Student: The target is the EH domain of mouse Intersectin-2.

Target sequence: ERTKHDKQFDNLKPSGGYITGDQARTFFLQSGLPAPVLAEIWALSDLNKDGKMDQQEFSIAMKLIKLKLQGQQLPVVLPPIMKQPPMFS

Starting minibinder sequence: SGPNQAIIESTRAQVEVNFSGADRRTARRMIRIVERFFNGEISRREAARRLGRFLFRLLPRRQARELKRLIRRWMRRGNAAAVLFIVLVAVN

Modelled complex:
Amino acid sequence: ERTKHDKQFDNLKPSGGYITGDQARTFFLQSGLPAPVLAEIWALSDLNKDGKMDQQEFSIAMKLIKLKLQGQQLPVVLPPIMKQPPMFS
Amino acid sequence: SGPNQAIIESTRAQVEVNFSGADRRTARRMIRIVERFFNGEISRREAARRLGRFLFRLLPRRQARELKRLIRRWMRRGNAAAVLFIVLVAVN
């Protein structure tokens, strides 16, 4: 899952390790989810609130999109486990 | 000035490159309203009202209502990035 999302992130051709809000918008709109849902997903996943998205933030957003496509509710706050760095044991 | 202004300018640049025609003009106007709010020139209530007028023209009424509510919440929390993302998803 993380490796698959990392490949998807790389395909968007990030600059300096980030994709822009417009790149994220264009990709997220392809999910078919309504704009308010995508706005909530962005706000949850943009951890630095810097208007761009790194690899970790993108992976979180993709997990949240998957939850919504499966008919589940978005969390009010991200669970700590979603924020964990991958190499953590 | 500050992190919010950097996000505002970045969003403006994205609009200039990736939007065209009426969409670009609309996005410019909405970004300017967001900028005025974060610069303290207009109140949160006034900014939400002005942005709402755009949202209700651009989107189905239920979605526009939800996005306006989110704008008010995130303006209160100082989250310029989230408010500007709404502009990007609403115009297109």

All structures and binding outcomes here are computed predictions, not assay measurements.

What does the binder change F85->Q do?

Tutor: It is predicted to diminish binding sharply. F85, in binder helix 5, rests against the target's R25, A39 and W42, whereas the glutamine variant has no reliable bound position. A polar amide is probably a poor substitute for an aromatic ring on this largely nonpolar patch. The starting design remains the incumbent, our best so far.

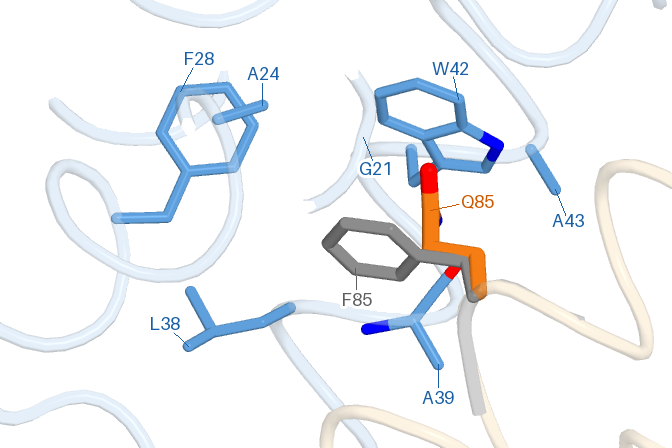
F85->Q overlaid on the incumbent's pose near target A39 and W42, with the old side chain gray, the new one orange and target residues blue. The close-ups each come from a single predicted structure, whose polar contacts are dashed; the description keeps to bonds found in a majority of the models.

Student: How about A81->T?

Tutor: This is predicted to be strongly deleterious. A81, also in helix 5, touches target K49, and with threonine the model cannot place the binder confidently. Threonine branches right beside the backbone, so it may need more room than this site offers.

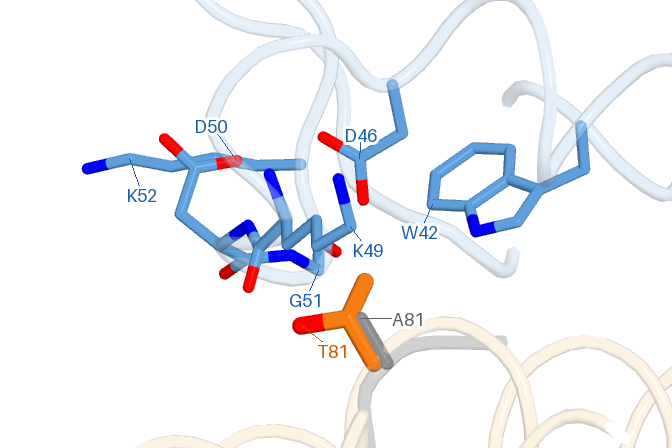
A81->T overlaid on the incumbent's pose, with target W42, D46 and K49.

Student: What happens with F19->M and A81->R together?

Tutor: The pair is predicted to diminish binding greatly. In the incumbent, loop residue F19 lies against target R25 and A81 against target K49, but the variant yields no convincing complex. Arginine could crowd the site and repel that lysine, though its effect cannot be separated from the methionine's.

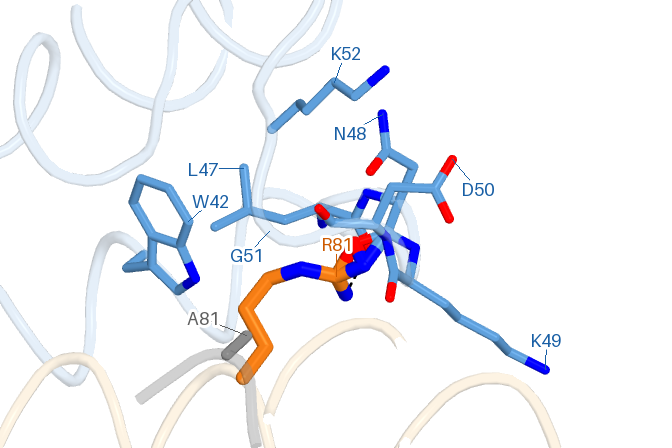
A81->R with target W42, K49 and D50.

Student: And Q63->F?

Tutor: It is predicted to be highly deleterious. Q63, in binder helix 4, meets target P36, and phenylalanine leaves the binding arrangement uncertain. Aromatic rings often pair well with proline, so that contact alone does not explain the loss.

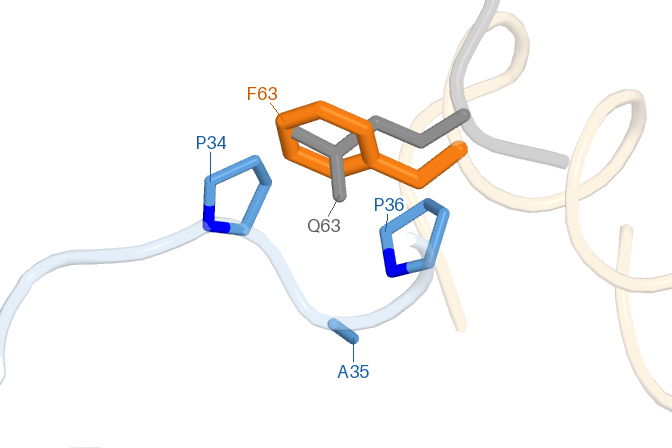
Q63->F beside target P34, A35 and P36.

Student: What comes of N79->Q?

Tutor: That change is predicted to diminish binding, though less severely than the previous ones. N79 sits in the loop before helix 5 and touches target K49. Glutamine keeps the amide but adds a carbon, and no dependable contacts emerge for it. Side-chain length may matter in this loop.

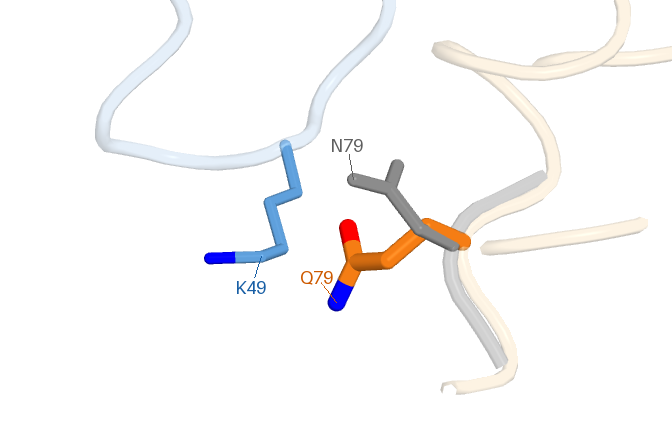
N79->Q overlaid on the incumbent's pose, next to target K49.

Student: How does L70->A fare?

Tutor: It is predicted to be very deleterious. L70 reaches from helix 4 to target P36 and E40, while the alanine variant lacks a well-defined fit. Trimming leucine to a methyl group probably removes useful nonpolar contact with that target helix.

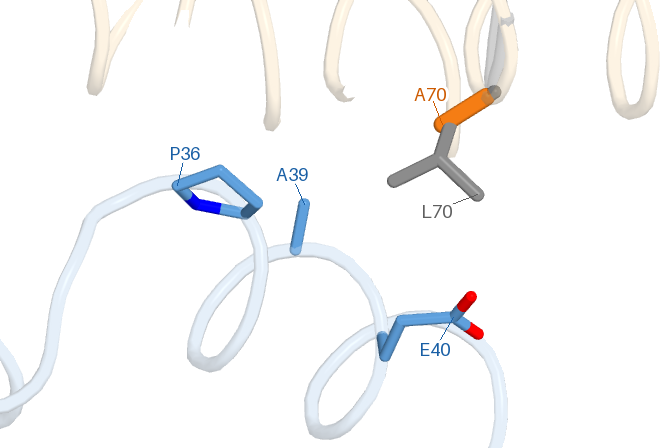
L70->A overlaid on the incumbent's pose, with target P36, A39 and E40.

Student: What about combining I7->R with F19->E?

Tutor: Together they are predicted to diminish binding substantially. I7, in binder helix 1, lies against target D50, and binder F19 against target R25. Each new charge looks complementary to its neighbor, yet no trustworthy complex results. Lost nonpolar packing may outweigh any attraction, but either change could be responsible.

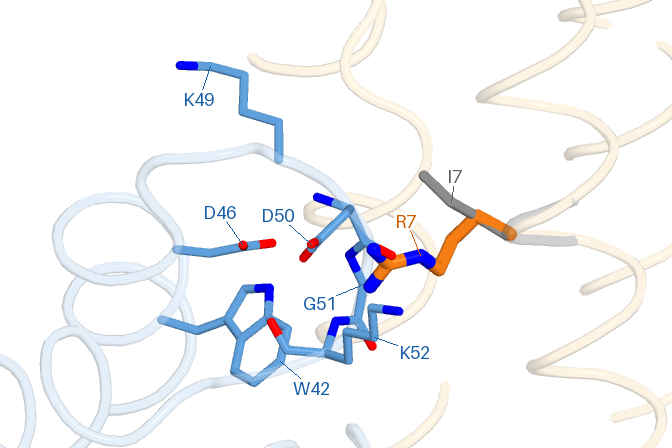
I7->R overlaid on the incumbent's pose, near target K49, D50 and G51.

Student: And Q14->S with A81->Y?

Tutor: This variant is predicted to be strongly deleterious. Q14, in helix 1, touches target T20 and D22 and hydrogen-bonds to the D22 backbone. The variant's placement is unresolved. Serine may be too short to make that bond, and tyrosine may be too large for position 81.

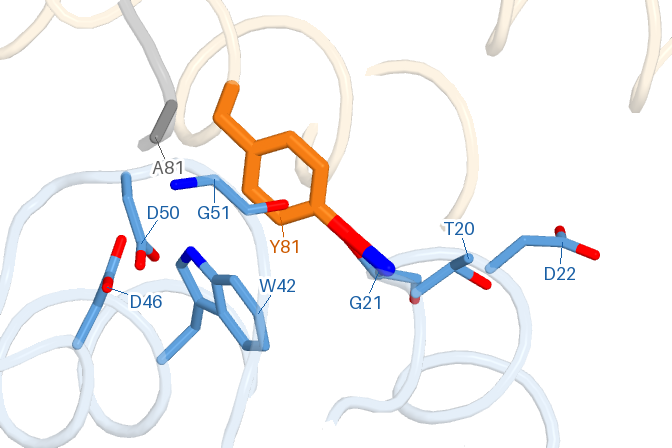
A81->Y among target D22, W42, D46 and G51.

Student: What does Q63->V do?

Tutor: It is predicted to diminish binding markedly. As with phenylalanine, glutamine's contact with target P36 gives way to an uncertain complex. Two differently shaped hydrophobic residues now fare poorly here, suggesting that glutamine's polarity or flexibility is useful.

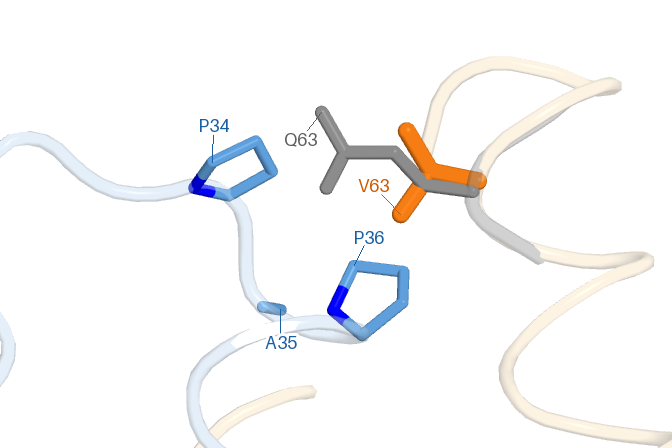
Q63->V overlaid on the incumbent's pose, beside target P34, A35 and P36.

Student: How about K68->L together with A81->S?

Tutor: The pair is predicted to boost binding greatly, and both changes carry forward in the new incumbent. Position 68, in helix 4, makes no lasting target contact as either lysine or leucine. S81 keeps alanine's contact with target K49 and adds hydrogen bonds to target W42, D46 and the backbone of G51. Its own backbone also bonds to W42.

A small hydroxyl-bearing residue seems to suit this polar site, where threonine's extra methyl may not fit. That makes serine a plausible source of the gain, but neither change appears alone, and leucine could help by stabilizing its helix.

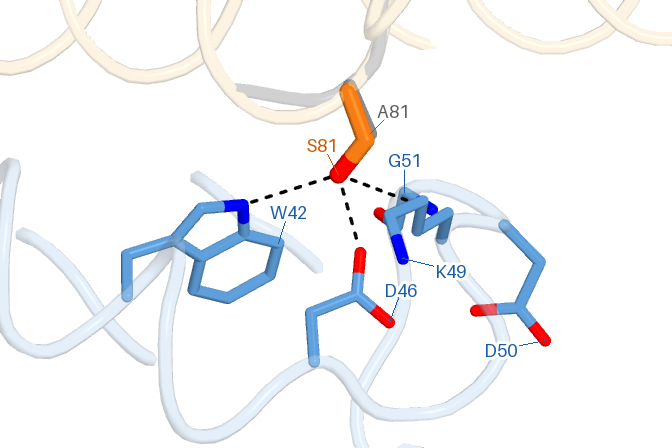
A81->S with target W42, D46, K49 and G51.

Student: From that incumbent, what do Q14->E and S81->V do?

Tutor: They are predicted to be severely deleterious. The incumbent's hydrogen bonds at both positions give way to a complex too uncertain to interpret. Glutamate would put a negative charge beside target D22, while valine is branched and has no hydroxyl for target W42, D46 or G51. Either could account for the loss.

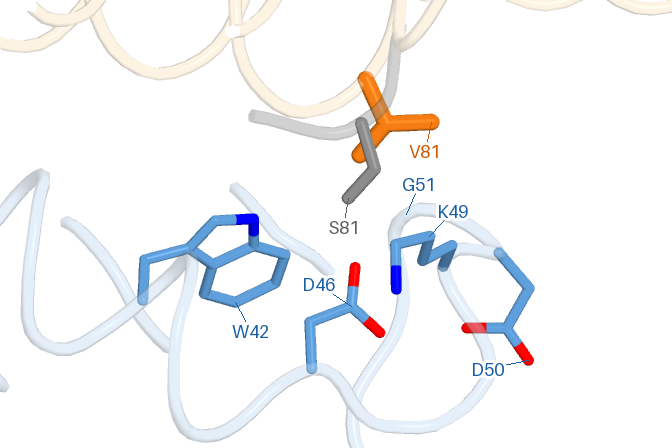
S81->V with target W42, D46 and G51.

Student: What about I86->R?

Tutor: It is predicted to diminish binding steeply. I86, in helix 5, sits against target A39, and the arginine variant finds no clear docking position. A long, charged side chain is probably hard to accommodate against alanine's methyl group.

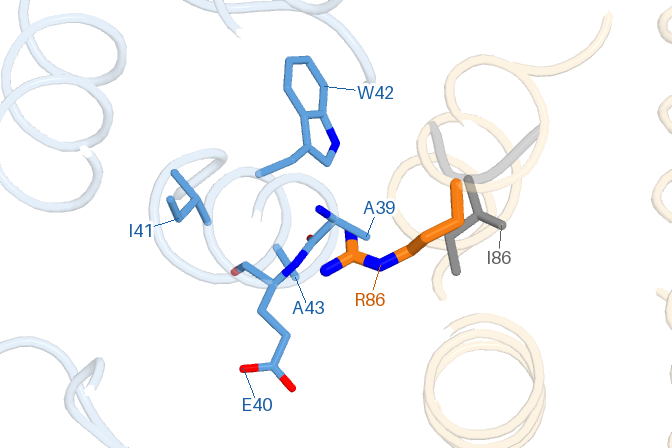
I86->R overlaid on the incumbent's pose, near target A39, E40 and A43.

Student: And F85->W?

Tutor: This change is predicted to be roughly neutral, so the incumbent keeps F85. Tryptophan retains phenylalanine's contacts with target G21, R25, A39 and W42, reaches target F28 and L38, and hydrogen-bonds to the G21 backbone. However, the backbone of binder S81 loses its bond to target W42, so gains and losses may cancel. The site appears to accept either aromatic ring, unlike glutamine.

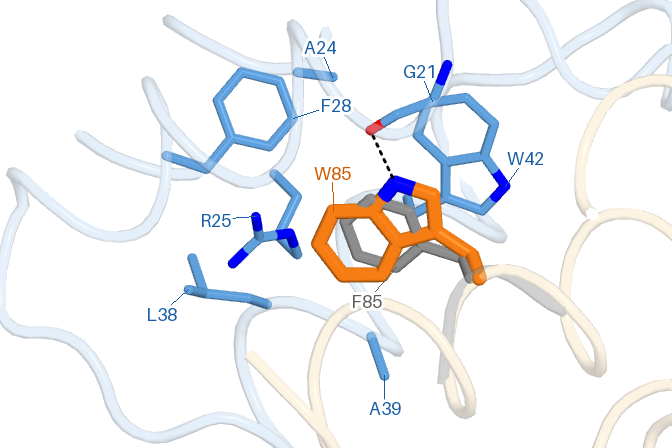
F85->W among target G21, F28, L38 and W42.

Student: How does F19->K fare?

Tutor: It is predicted to be beneficial, and this variant becomes the incumbent. Phenylalanine lies against target R25, whereas lysine puts a positive charge near that positive residue. A salt bridge between binder R69 and target E40 also disappears. Both would ordinarily seem unfavorable, so the contacts do not explain the gain.

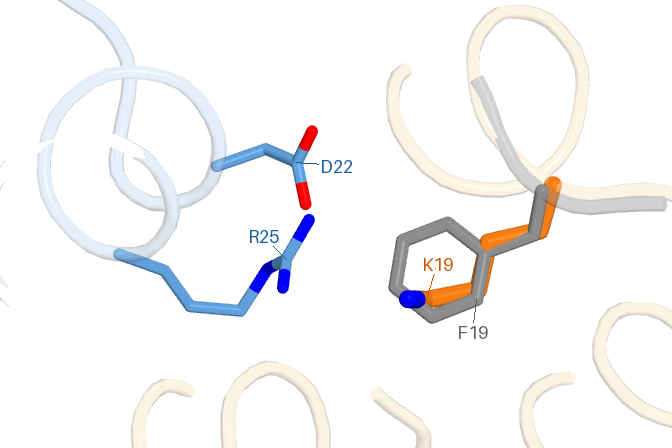
F19->K near target D22 and R25.

Student: What happens with V89->Y?

Tutor: It is predicted to diminish binding heavily. V89, in helix 5, nestles against target R25 and A35, but with tyrosine the binder has no reliable placement. The larger ring may overfill a space suited to a compact nonpolar group.

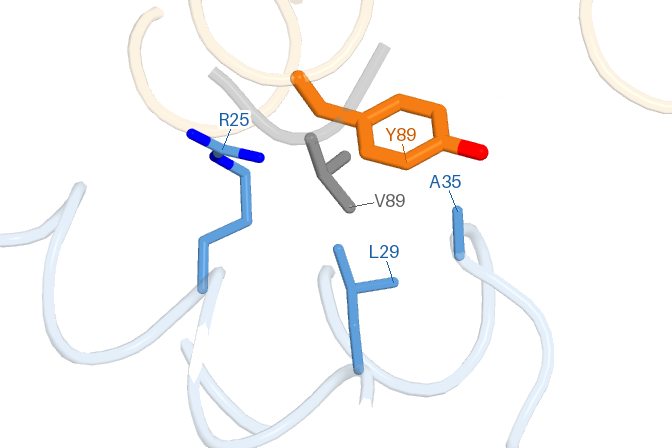
V89->Y with target R25, L29 and A35.

Student: And S81->L with V89->E?

Tutor: That combination is predicted to be highly deleterious, and the incumbent stands. No credible bound structure emerges. Leucine cannot supply serine's side-chain hydrogen bonds, and glutamate would bring a charge against target A35, even though target R25 might attract it. Their separate contributions are unknown.

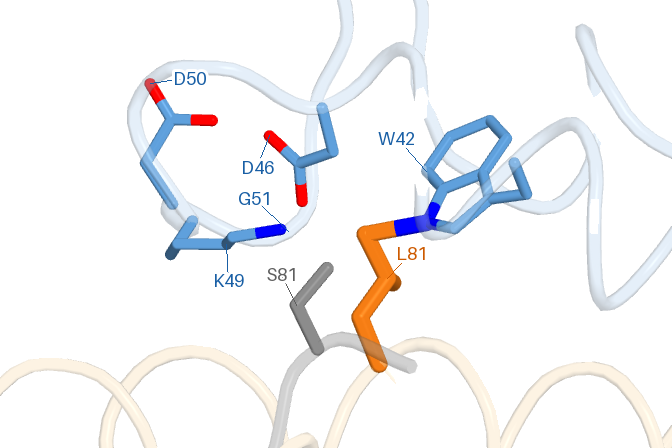
S81->L with target W42, D46, K49 and G51.

Student: Which design is best overall?

Tutor: The one carrying F19->K, K68->L and A81->S, which is predicted to bind far better than the start and has a confidently modelled interface.

Final sequence: SGPNQAIIESTRAQVEVNKSGADRRTARRMIRIVERFFNGEISRREAARRLGRFLFRLLPRRQARELLRLIRRWMRRGNASAVLFIVLVAVN

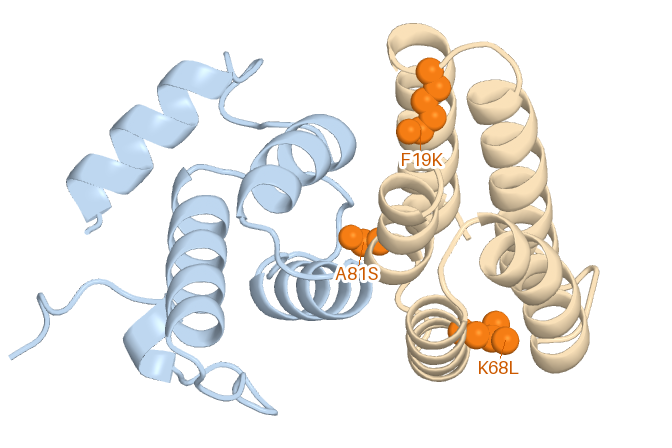
The final complex, with the target pale blue, the binder pale orange and the side chains from F19->K, K68->L and A81->S as orange spheres.

Student: What does this target want from a binder?

Tutor: The predictions favor nonpolar packing beside a small polar site. On binder helix 5, that means phenylalanine or tryptophan at 85 against target R25, A39 and W42, supported by hydrophobic I86 and compact V89. At 81 they favor serine, bonding to target W42, D46 and G51, although its benefit is seen only alongside binder L68.

On helix 4, they favor leucine's bulk at 70 and glutamine at 63, both against target P36. Helix 1 contributes I7 against target D50 and G51, and hydrogen bonds from Q14 and N18 to target D22, though no variant isolates their importance. In the binder's loops, asparagine is preferred to glutamine at 79, and lysine to phenylalanine at 19, the latter for unclear reasons.

The predictions argue against glutamine at 85, arginine at 86, tyrosine at 89, alanine at 70 and hydrophobic replacements at 63. Every variant with a residue larger than serine at 81 also fares far worse, though only threonine appears alone. Neither extra contacts nor apparently matching charges are enough to ensure better predicted binding.